The target is a bacterial molybdopterin adenylyltransferase, an enzyme of molybdenum cofactor biosynthesis.

Its sequence is: MRVAILTLSRRVARGIREDVGGDAVAQRVRREGMEVVERRVIGDDDKILAWHLVRLSDHPKVDLILTTGGTGLSVHDVTPEATLSVLEKRLSAMEWVMFQAGLQKTPHAMLSRAVAGSRNKTLIINLPGSPKGAIENLEAVLPAIPHAIRVLQAQQVQDDEHRAPQPEQQKDKS

We start from this 63-residue minibinder: DDDELYEFLSEIADVLDDVFENGGSLEEFKKKMKKVYKKHPKDNELYKKILLKTLAFVKERLQ

This is the structural model for those sequences.
């Protein structure tokens, strides 16, 4: 399983601060036996972030993109908007699980705007910028990640007329 | 082939981040992109399309 880690931080990008959040995430995924194939720091530009998300999700070597930072309420927190602009499917339940894990630790978890979803065969998950918050959120959803990626990899991409039959329709009676 | 495309896109990403984080110009971006393009097969139509699309993106952002 190949992982790209994107840190959203102006201060890290300018060399003013160390990327402790990205370091923690990298260490944690390596302990799961995942391969970190790219690490990159991006400032607070939503269009630049979206460009990276598209290139990494349109390439078959990246299974998982983890972002850290940029999910709060600051004018510089653009990660959710950039992510939403490129997602094909949103995983609201995964977002809920991360929210619940954060809420167990602090009421400030209510201020997170993190999203999770997929584009092509790639899973994309927003994590908090703090090392502790990032690890808590990641660990909460880790049990589902291998299965989600297997499902995405079993799909034929975009242009396949032999796509597996869909359920008759999305009926939400629950 | 997929490895080569990934490397090409990663090199473009490096130039993009360098120019945008350091307040670079479109001319500076073009200059650095010429070096990236010369490292890769010149007759590849996909790489040409990616370069043109990327130049349009950068031109819009540096207005």
């Amino acid at each position: 399983m190949r992982v790209a880690i994107l840190t959203l931080s102006r201060r890290v990008a300018r060399g003013i601060r160390e990327d402790v959040g990205g370091d923690a995430v990298a260490q944690r995924v390596r302990r799961e036996g995942m391969e970190v194939v790219e690490r990159r720091v991006i400032g607070d530009d939503d269009k630049i972030l979206a460009w990276h998300l598209v290139r990494l999700s349109d390439h078959p070597k990246v299974d998982l993109i983890l972002t850290t930072g940029g999910t709060g309420l600051s004018v510089h927190d653009v990660t959710p908007e950039a992510t939403l602009s490129v997602l094909e499917k949103r995983l609201s339940a995964m977002e809920w699980v991360m929210f619940q894990a954060g809420l167990q630790k602090t009421p400030h978890a209510m201020l997170s705007r993190a999203v999770a979803g997929s584009r092509n065969k790639t899973l994309i998950i927003n994590l908090p910028g703090s090392p502790k918050g990032a690890i808590e959120n990641l660990e909460a959803v880790l049990p589902a990640i291998p299965h989600a990626i297997r499902v995405l990899q079993a799909q034929q991409v975009q242009d396949d007329e032999h796509r597996a039959p869909q359920p008759e329709q999305q009926k939400d009676k629950s | 082939d997929d490895d080569e495309l990934y490397e090409f896109l990663s090199e473009i990403a490096d130039v993009l981040d360098d120019v945008f984080e350091n307040g670079g110009s479109l001319e500076e971006f073009k200059k650095k992109m010429k070096k990236v393009y010369k490292k890769h097969p010149k007759d590849n139509e996909l790489y040409k399309k990616i370069l043109l699309k990327t130049l349009a993106f950068v031109k819009e952002r540096l207005q």

The site on the target includes a helix bearing K47, I48, W51, H52 and R55, the strand residues R2, E38 and R40, and the loop residues V37, D45, H59 and P60. The binder faces it with its first and third helices. All structures and binding effects here are computed, not measured. Each design is compared with the parent sequence, meaning the best one so far.

Is a design with Y6M and A13D likely to gain or lose affinity? It is predicted to lose a great deal, so the starting sequence stays. In the binder's first helix, Y6 hydrogen-bonds to target E38, and A13 rests against target W51 and R55. The mutant cannot be placed reliably on the target. Burying a carboxylate beside tryptophan is plausibly costly, but methionine also removes a hydrogen-bonding group.

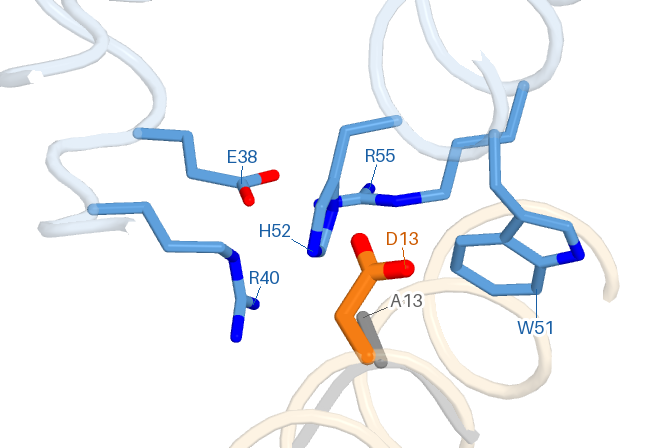
A13D is laid onto the parent's pose near target R40, W51 and R55, with the old side chain gray, the new one orange and the target's residues blue. Here and below, any dashes link polar atoms that lie close in one sampled model; only those that persist from model to model count as bonds in the text.

Would D2T with Y6F compromise the binder's hold? Probably not; the predicted hold is about the same, and the parent sequence stands. T2 keeps its predecessor's contact with target P60 and adds a backbone hydrogen bond to H59. Lacking a hydroxyl, F6 gives up target E38 and settles against V37, H59, K61 and V62, while binder S10 takes over the bond to E38. These exchanges may balance out.

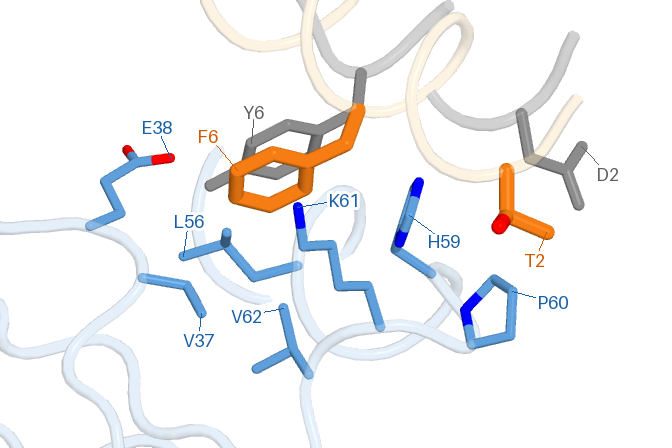
Y6F and D2T are shown with target V37, E38, H59 and P60.

How do D14L and L16Y alter the interaction? They greatly diminish it in the prediction, and neither is kept. Binder D14 forms a salt bridge with target R40, which leucine cannot do, and L16 lies against target I48 and W51, where tyrosine may be too large. With no dependable model of the new complex, either explanation is possible.

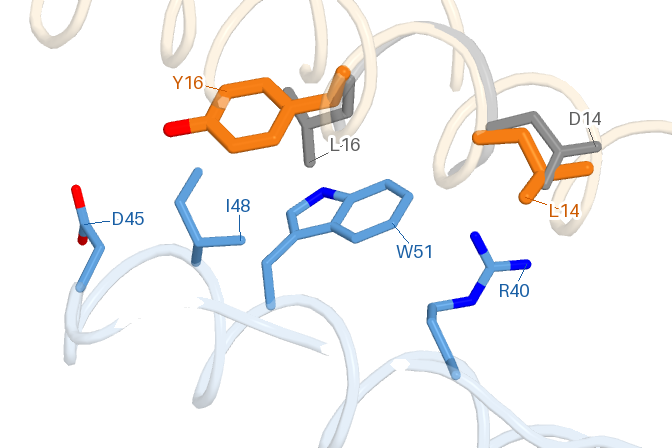
L16Y and D14L are laid onto the parent's pose beside target R40, I48 and W51.

Is binding increased, decreased or unchanged by Y6L with L16F? Predicted binding is decreased, and the parent sequence remains. Again the binder's placement is uncertain. Leucine cannot make the hydrogen bond from Y6 to target E38. A second setback involving an aromatic at binder position 16 also suggests crowding against target I48 and W51.

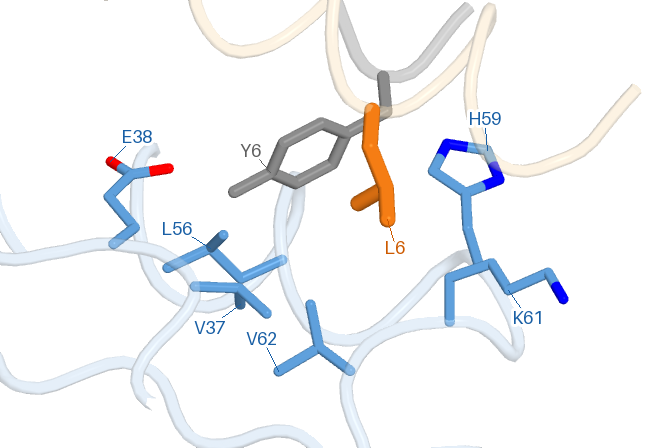
Y6L is shown with target V37, E38, H59 and K61.

Do L5R and L9S strengthen binding? Yes, they are predicted to, and this design becomes the parent sequence. Binder L5 leans on target H59, whereas R5 only grazes H59 and P60. The smaller S9 still meets target R55, as L9 does. Polar side chains may suit this polar stretch of the target, but the contacts do not clearly explain the gain.

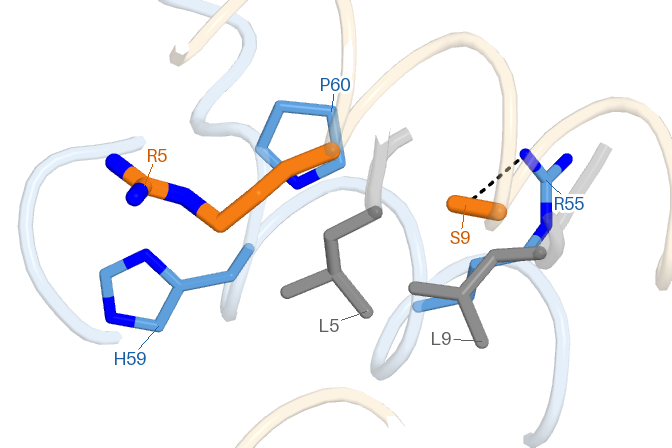
L9S and L5R appear beside target R55, H59 and P60.

Does Y6L alone compromise binding relative to this new parent sequence? No, it is a predicted improvement and is carried forward. Binder position 6 trades its hydrogen bond with target E38 for hydrophobic contact with V37, and binder S10 picks up E38. Leucine seems a good fit here, which casts suspicion on L16F in the earlier pair, although the background differs.

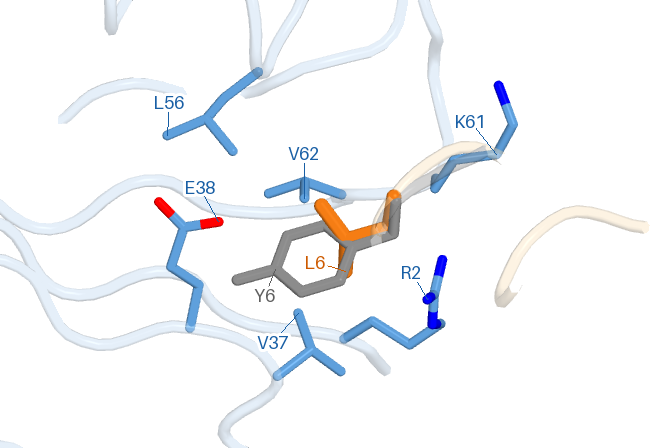
Y6L is shown near target R2, V37 and E38, with the old binder laid onto the new pose.

Are S10I and E21Q likely to raise or lower affinity? The predicted affinity rises, and both join the parent sequence. Binder S10 hydrogen-bonds to target E38 and R40, while I10 merely brushes these, V37 and R55. Q21 lightly touches target V41, where E21 has no stable partner. Binder D3 also loses a salt bridge with target R2, so the contacts leave this improvement unexplained.

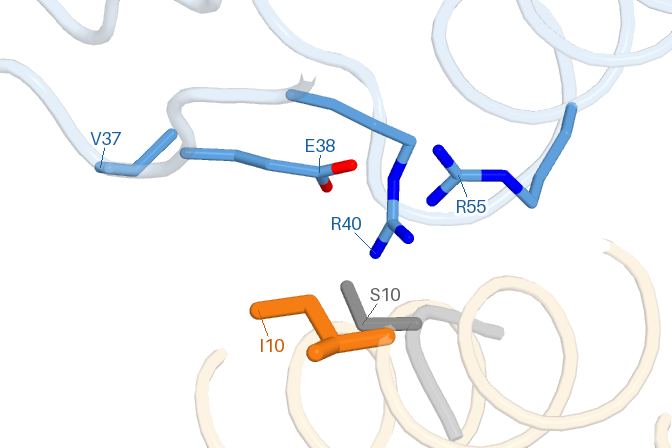
S10I is shown among target V37, E38, R40 and R55.

Would I10W with F57L loosen the binder's hold? Yes, the modelled hold is far weaker, and both are dropped. W10 lies against target E38 and hydrogen-bonds to it. In the third helix, L57 keeps target K47 and W51 but loses the contact F57 has with I48. Binder L6 and S9 also leave target P60, and binder I50 leaves H59. The bulky tryptophan may disturb the seating, the smaller leucine may cover too little, or both.

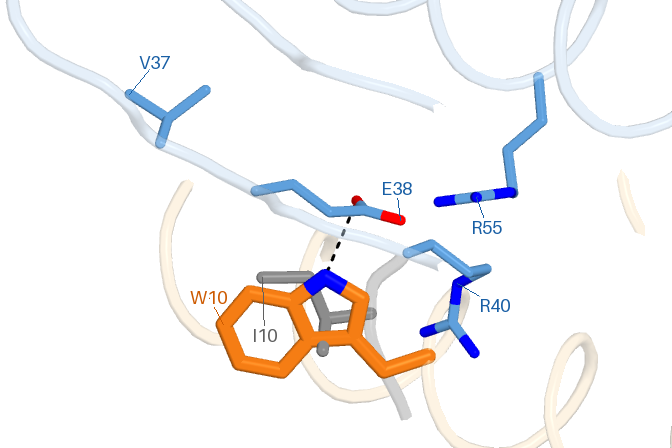
I10W appears with target V37, E38, R40 and R55.

What do L16V and F20A do to the interaction? They are predicted to enhance it, giving a new parent sequence. Both side chains shrink yet keep their partners, V16 on target W51 and A20 on target I48. Binder D3 regains its salt bridge with target R2, and binder R61 shifts its packing from target K47 to I48. Less bulk may let the helix sit more comfortably, consistent with the setbacks involving aromatics at position 16.

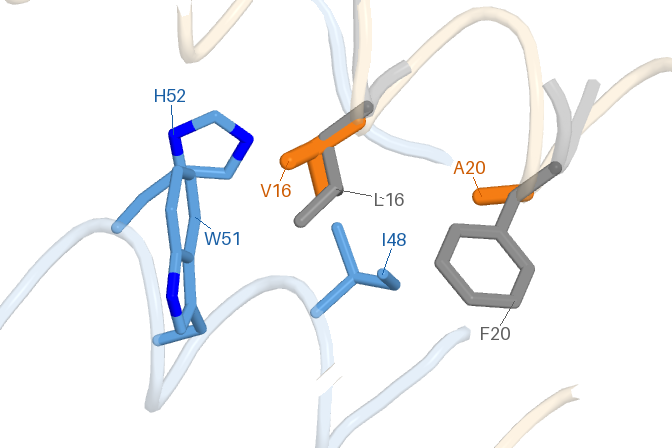
L16V and F20A are shown facing target I48, W51 and H52.

Do K53S and F57V leave binding increased, decreased or unchanged? Computed binding is decreased, so neither is adopted. Binder K53 has no lasting target contact, whereas S53 hydrogen-bonds to target W51. V57 still meets target I48 and W51 and adds K47, but binder R61 loses I48. Valine may be a poor substitute for a broad aromatic face, though the pair does not isolate it.

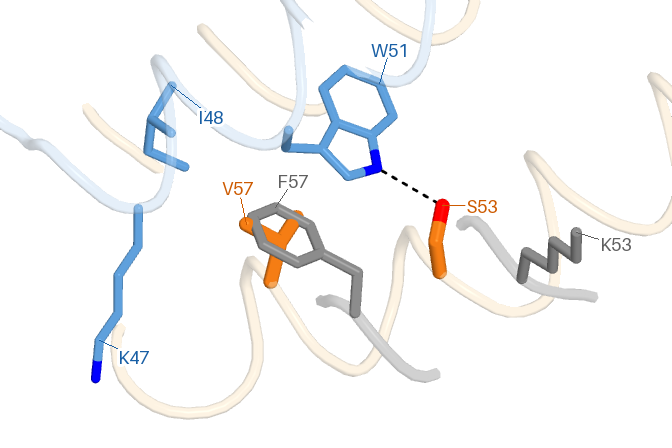
F57V and K53S appear beside target K47, I48 and W51.

Does K53S with T54V strengthen binding? No, predicted binding gets much weaker, and the parent sequence stays. S53 again gains a hydrogen bond to target W51, and V54 rests on that ring just as T54 does. Valine replaces threonine's hydroxyl with a methyl, so the hydroxyl may matter, but the contacts hardly account for so large a loss.

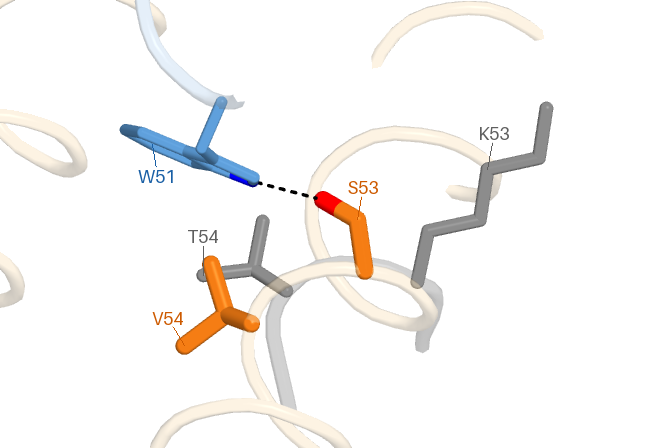
T54V and K53S are shown with target W51.

Does K53S with R61V compromise binding? No, in the prediction it roughly matches the parent sequence, which is retained. Here S53 finds no stable partner. Binder R61 gives up its salt bridge with target D45 and its contact with I48, but V61 meets target K47 and binder L62 reaches I48, perhaps compensating. Since K53S is tolerated here, F57V and T54V look the likelier causes of the preceding losses.

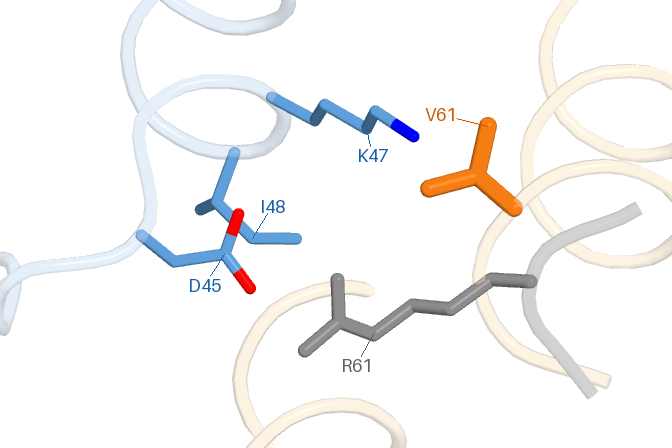
R61V appears near target D45, K47 and I48.

Is a design with I12A and R61V likely to gain or lose affinity? It is expected to lose affinity and is set aside. Binder I12 packs against target W51, which A12 scarcely reaches. V61 lacks the salt bridge to target D45 and only skims I48. Because R61V is tolerated in the previous design, thinner hydrophobic cover on W51 is the more plausible cause.

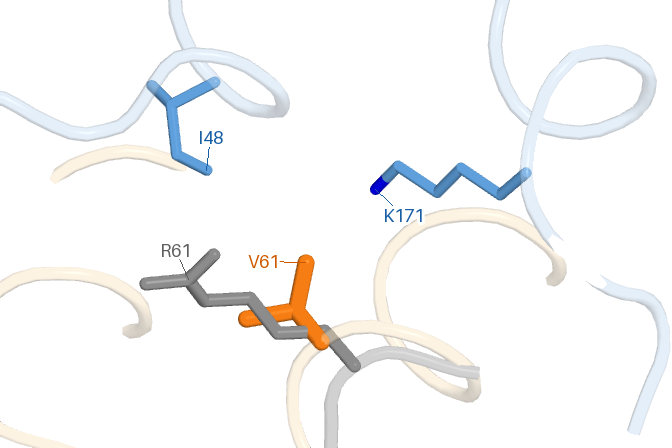
R61V is shown with target I48 and K171, with the old binder laid onto the new pose.

Would L6D and S9W compromise the hold? Yes, severely according to the prediction, and neither is kept. Binder L6 contacts target V37 and P60; D6 instead pairs with target R2 and hydrogen-bonds to H59, while binder D3 loses its own bridge to R2. W9 spreads over target W51, R55 and H59 but forfeits serine's hydrogen bonds to R55. The new contacts apparently fail to repay what they displace.

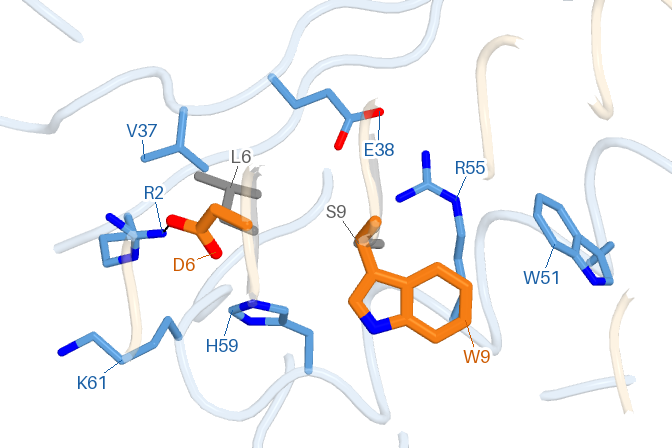
S9W and L6D are shown among target R2, V37, W51, R55 and H59.

How do D2Q and F57Y change the interaction? The modelled interaction is diminished, so the parent sequence stands. Q2 hydrogen-bonds to target R2, which binder D2 only brushes, and Y57 keeps target I48 and W51. However, the binder shifts, and its R61 loses contact with I48. The added hydroxyl may sit badly on this hydrophobic patch, though either mutation could drive the movement.

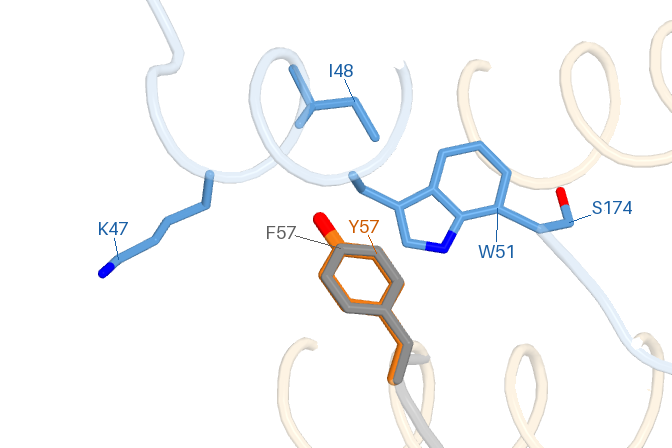
F57Y appears near target K47, I48 and W51, with the old binder laid onto the new pose.

Is binding increased, decreased or unchanged with R5V and I10Q? It is predicted to be essentially unchanged, and the pair is not adopted. V5 makes fuller contact with target P60 than R5 does. Q10 replaces isoleucine's packing on target E38 with hydrogen bonds to V37, E38 and R40, while binder S9 loses its backbone bond to target R55. Hydrogen bonds may bring little net benefit where water can supply them too.

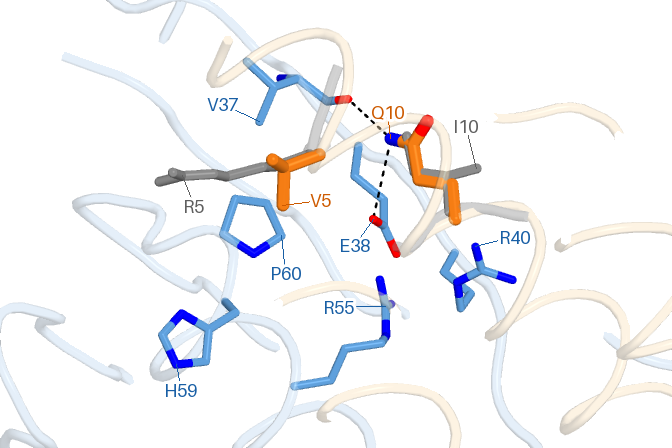
I10Q and R5V are shown with target V37, E38, R40 and P60.

The best design overall carries L5R, Y6L, L9S, S10I, L16V, F20A and E21Q. It is predicted to bind far better than the start, and its interface is modelled with confidence.

Its sequence is: DDDERLEFSIEIADVVDDVAQNGGSLEEFKKKMKKVYKKHPKDNELYKKILLKTLAFVKERLQ

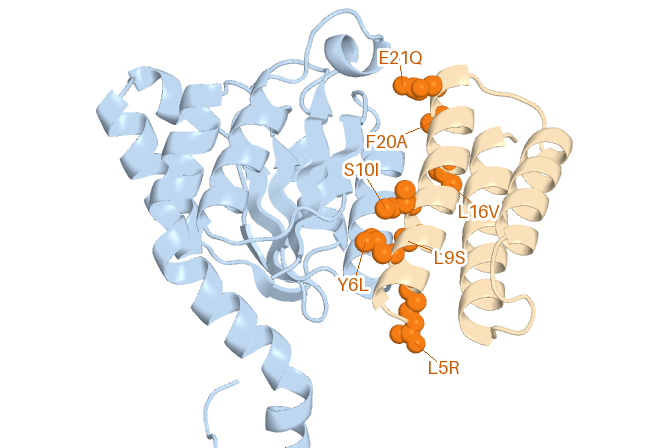
The whole final complex shows the target in pale blue and the binder in pale orange, with side chains that differ from the start as orange spheres.

So what does this target want from a binder? The predictions favor hydrophobic cover for target W51 and I48, supplied by binder I12, compact A13, V16 and A20, and the third helix's T54 and F57. Around that patch, binder D14 and D17 pair with target R40, D17 also bonds to target H52, and D3 pairs with target R2. The bridge from binder R61 to target D45 appears replaceable. Toward the target's loops, the favored arrangement puts binder L6 on V37 and P60, a small polar S9 beside R55, and L46 and I50 on H59. Binder positions 5 and 10 accept both polar and aliphatic residues.

The warnings come from paired mutations, so they are inferences. The predictions disfavor charge at binder positions 6 and 13, large aromatics at 9, 10 and 16, removing the acid at 14, trimming I12, and replacing T54 or F57.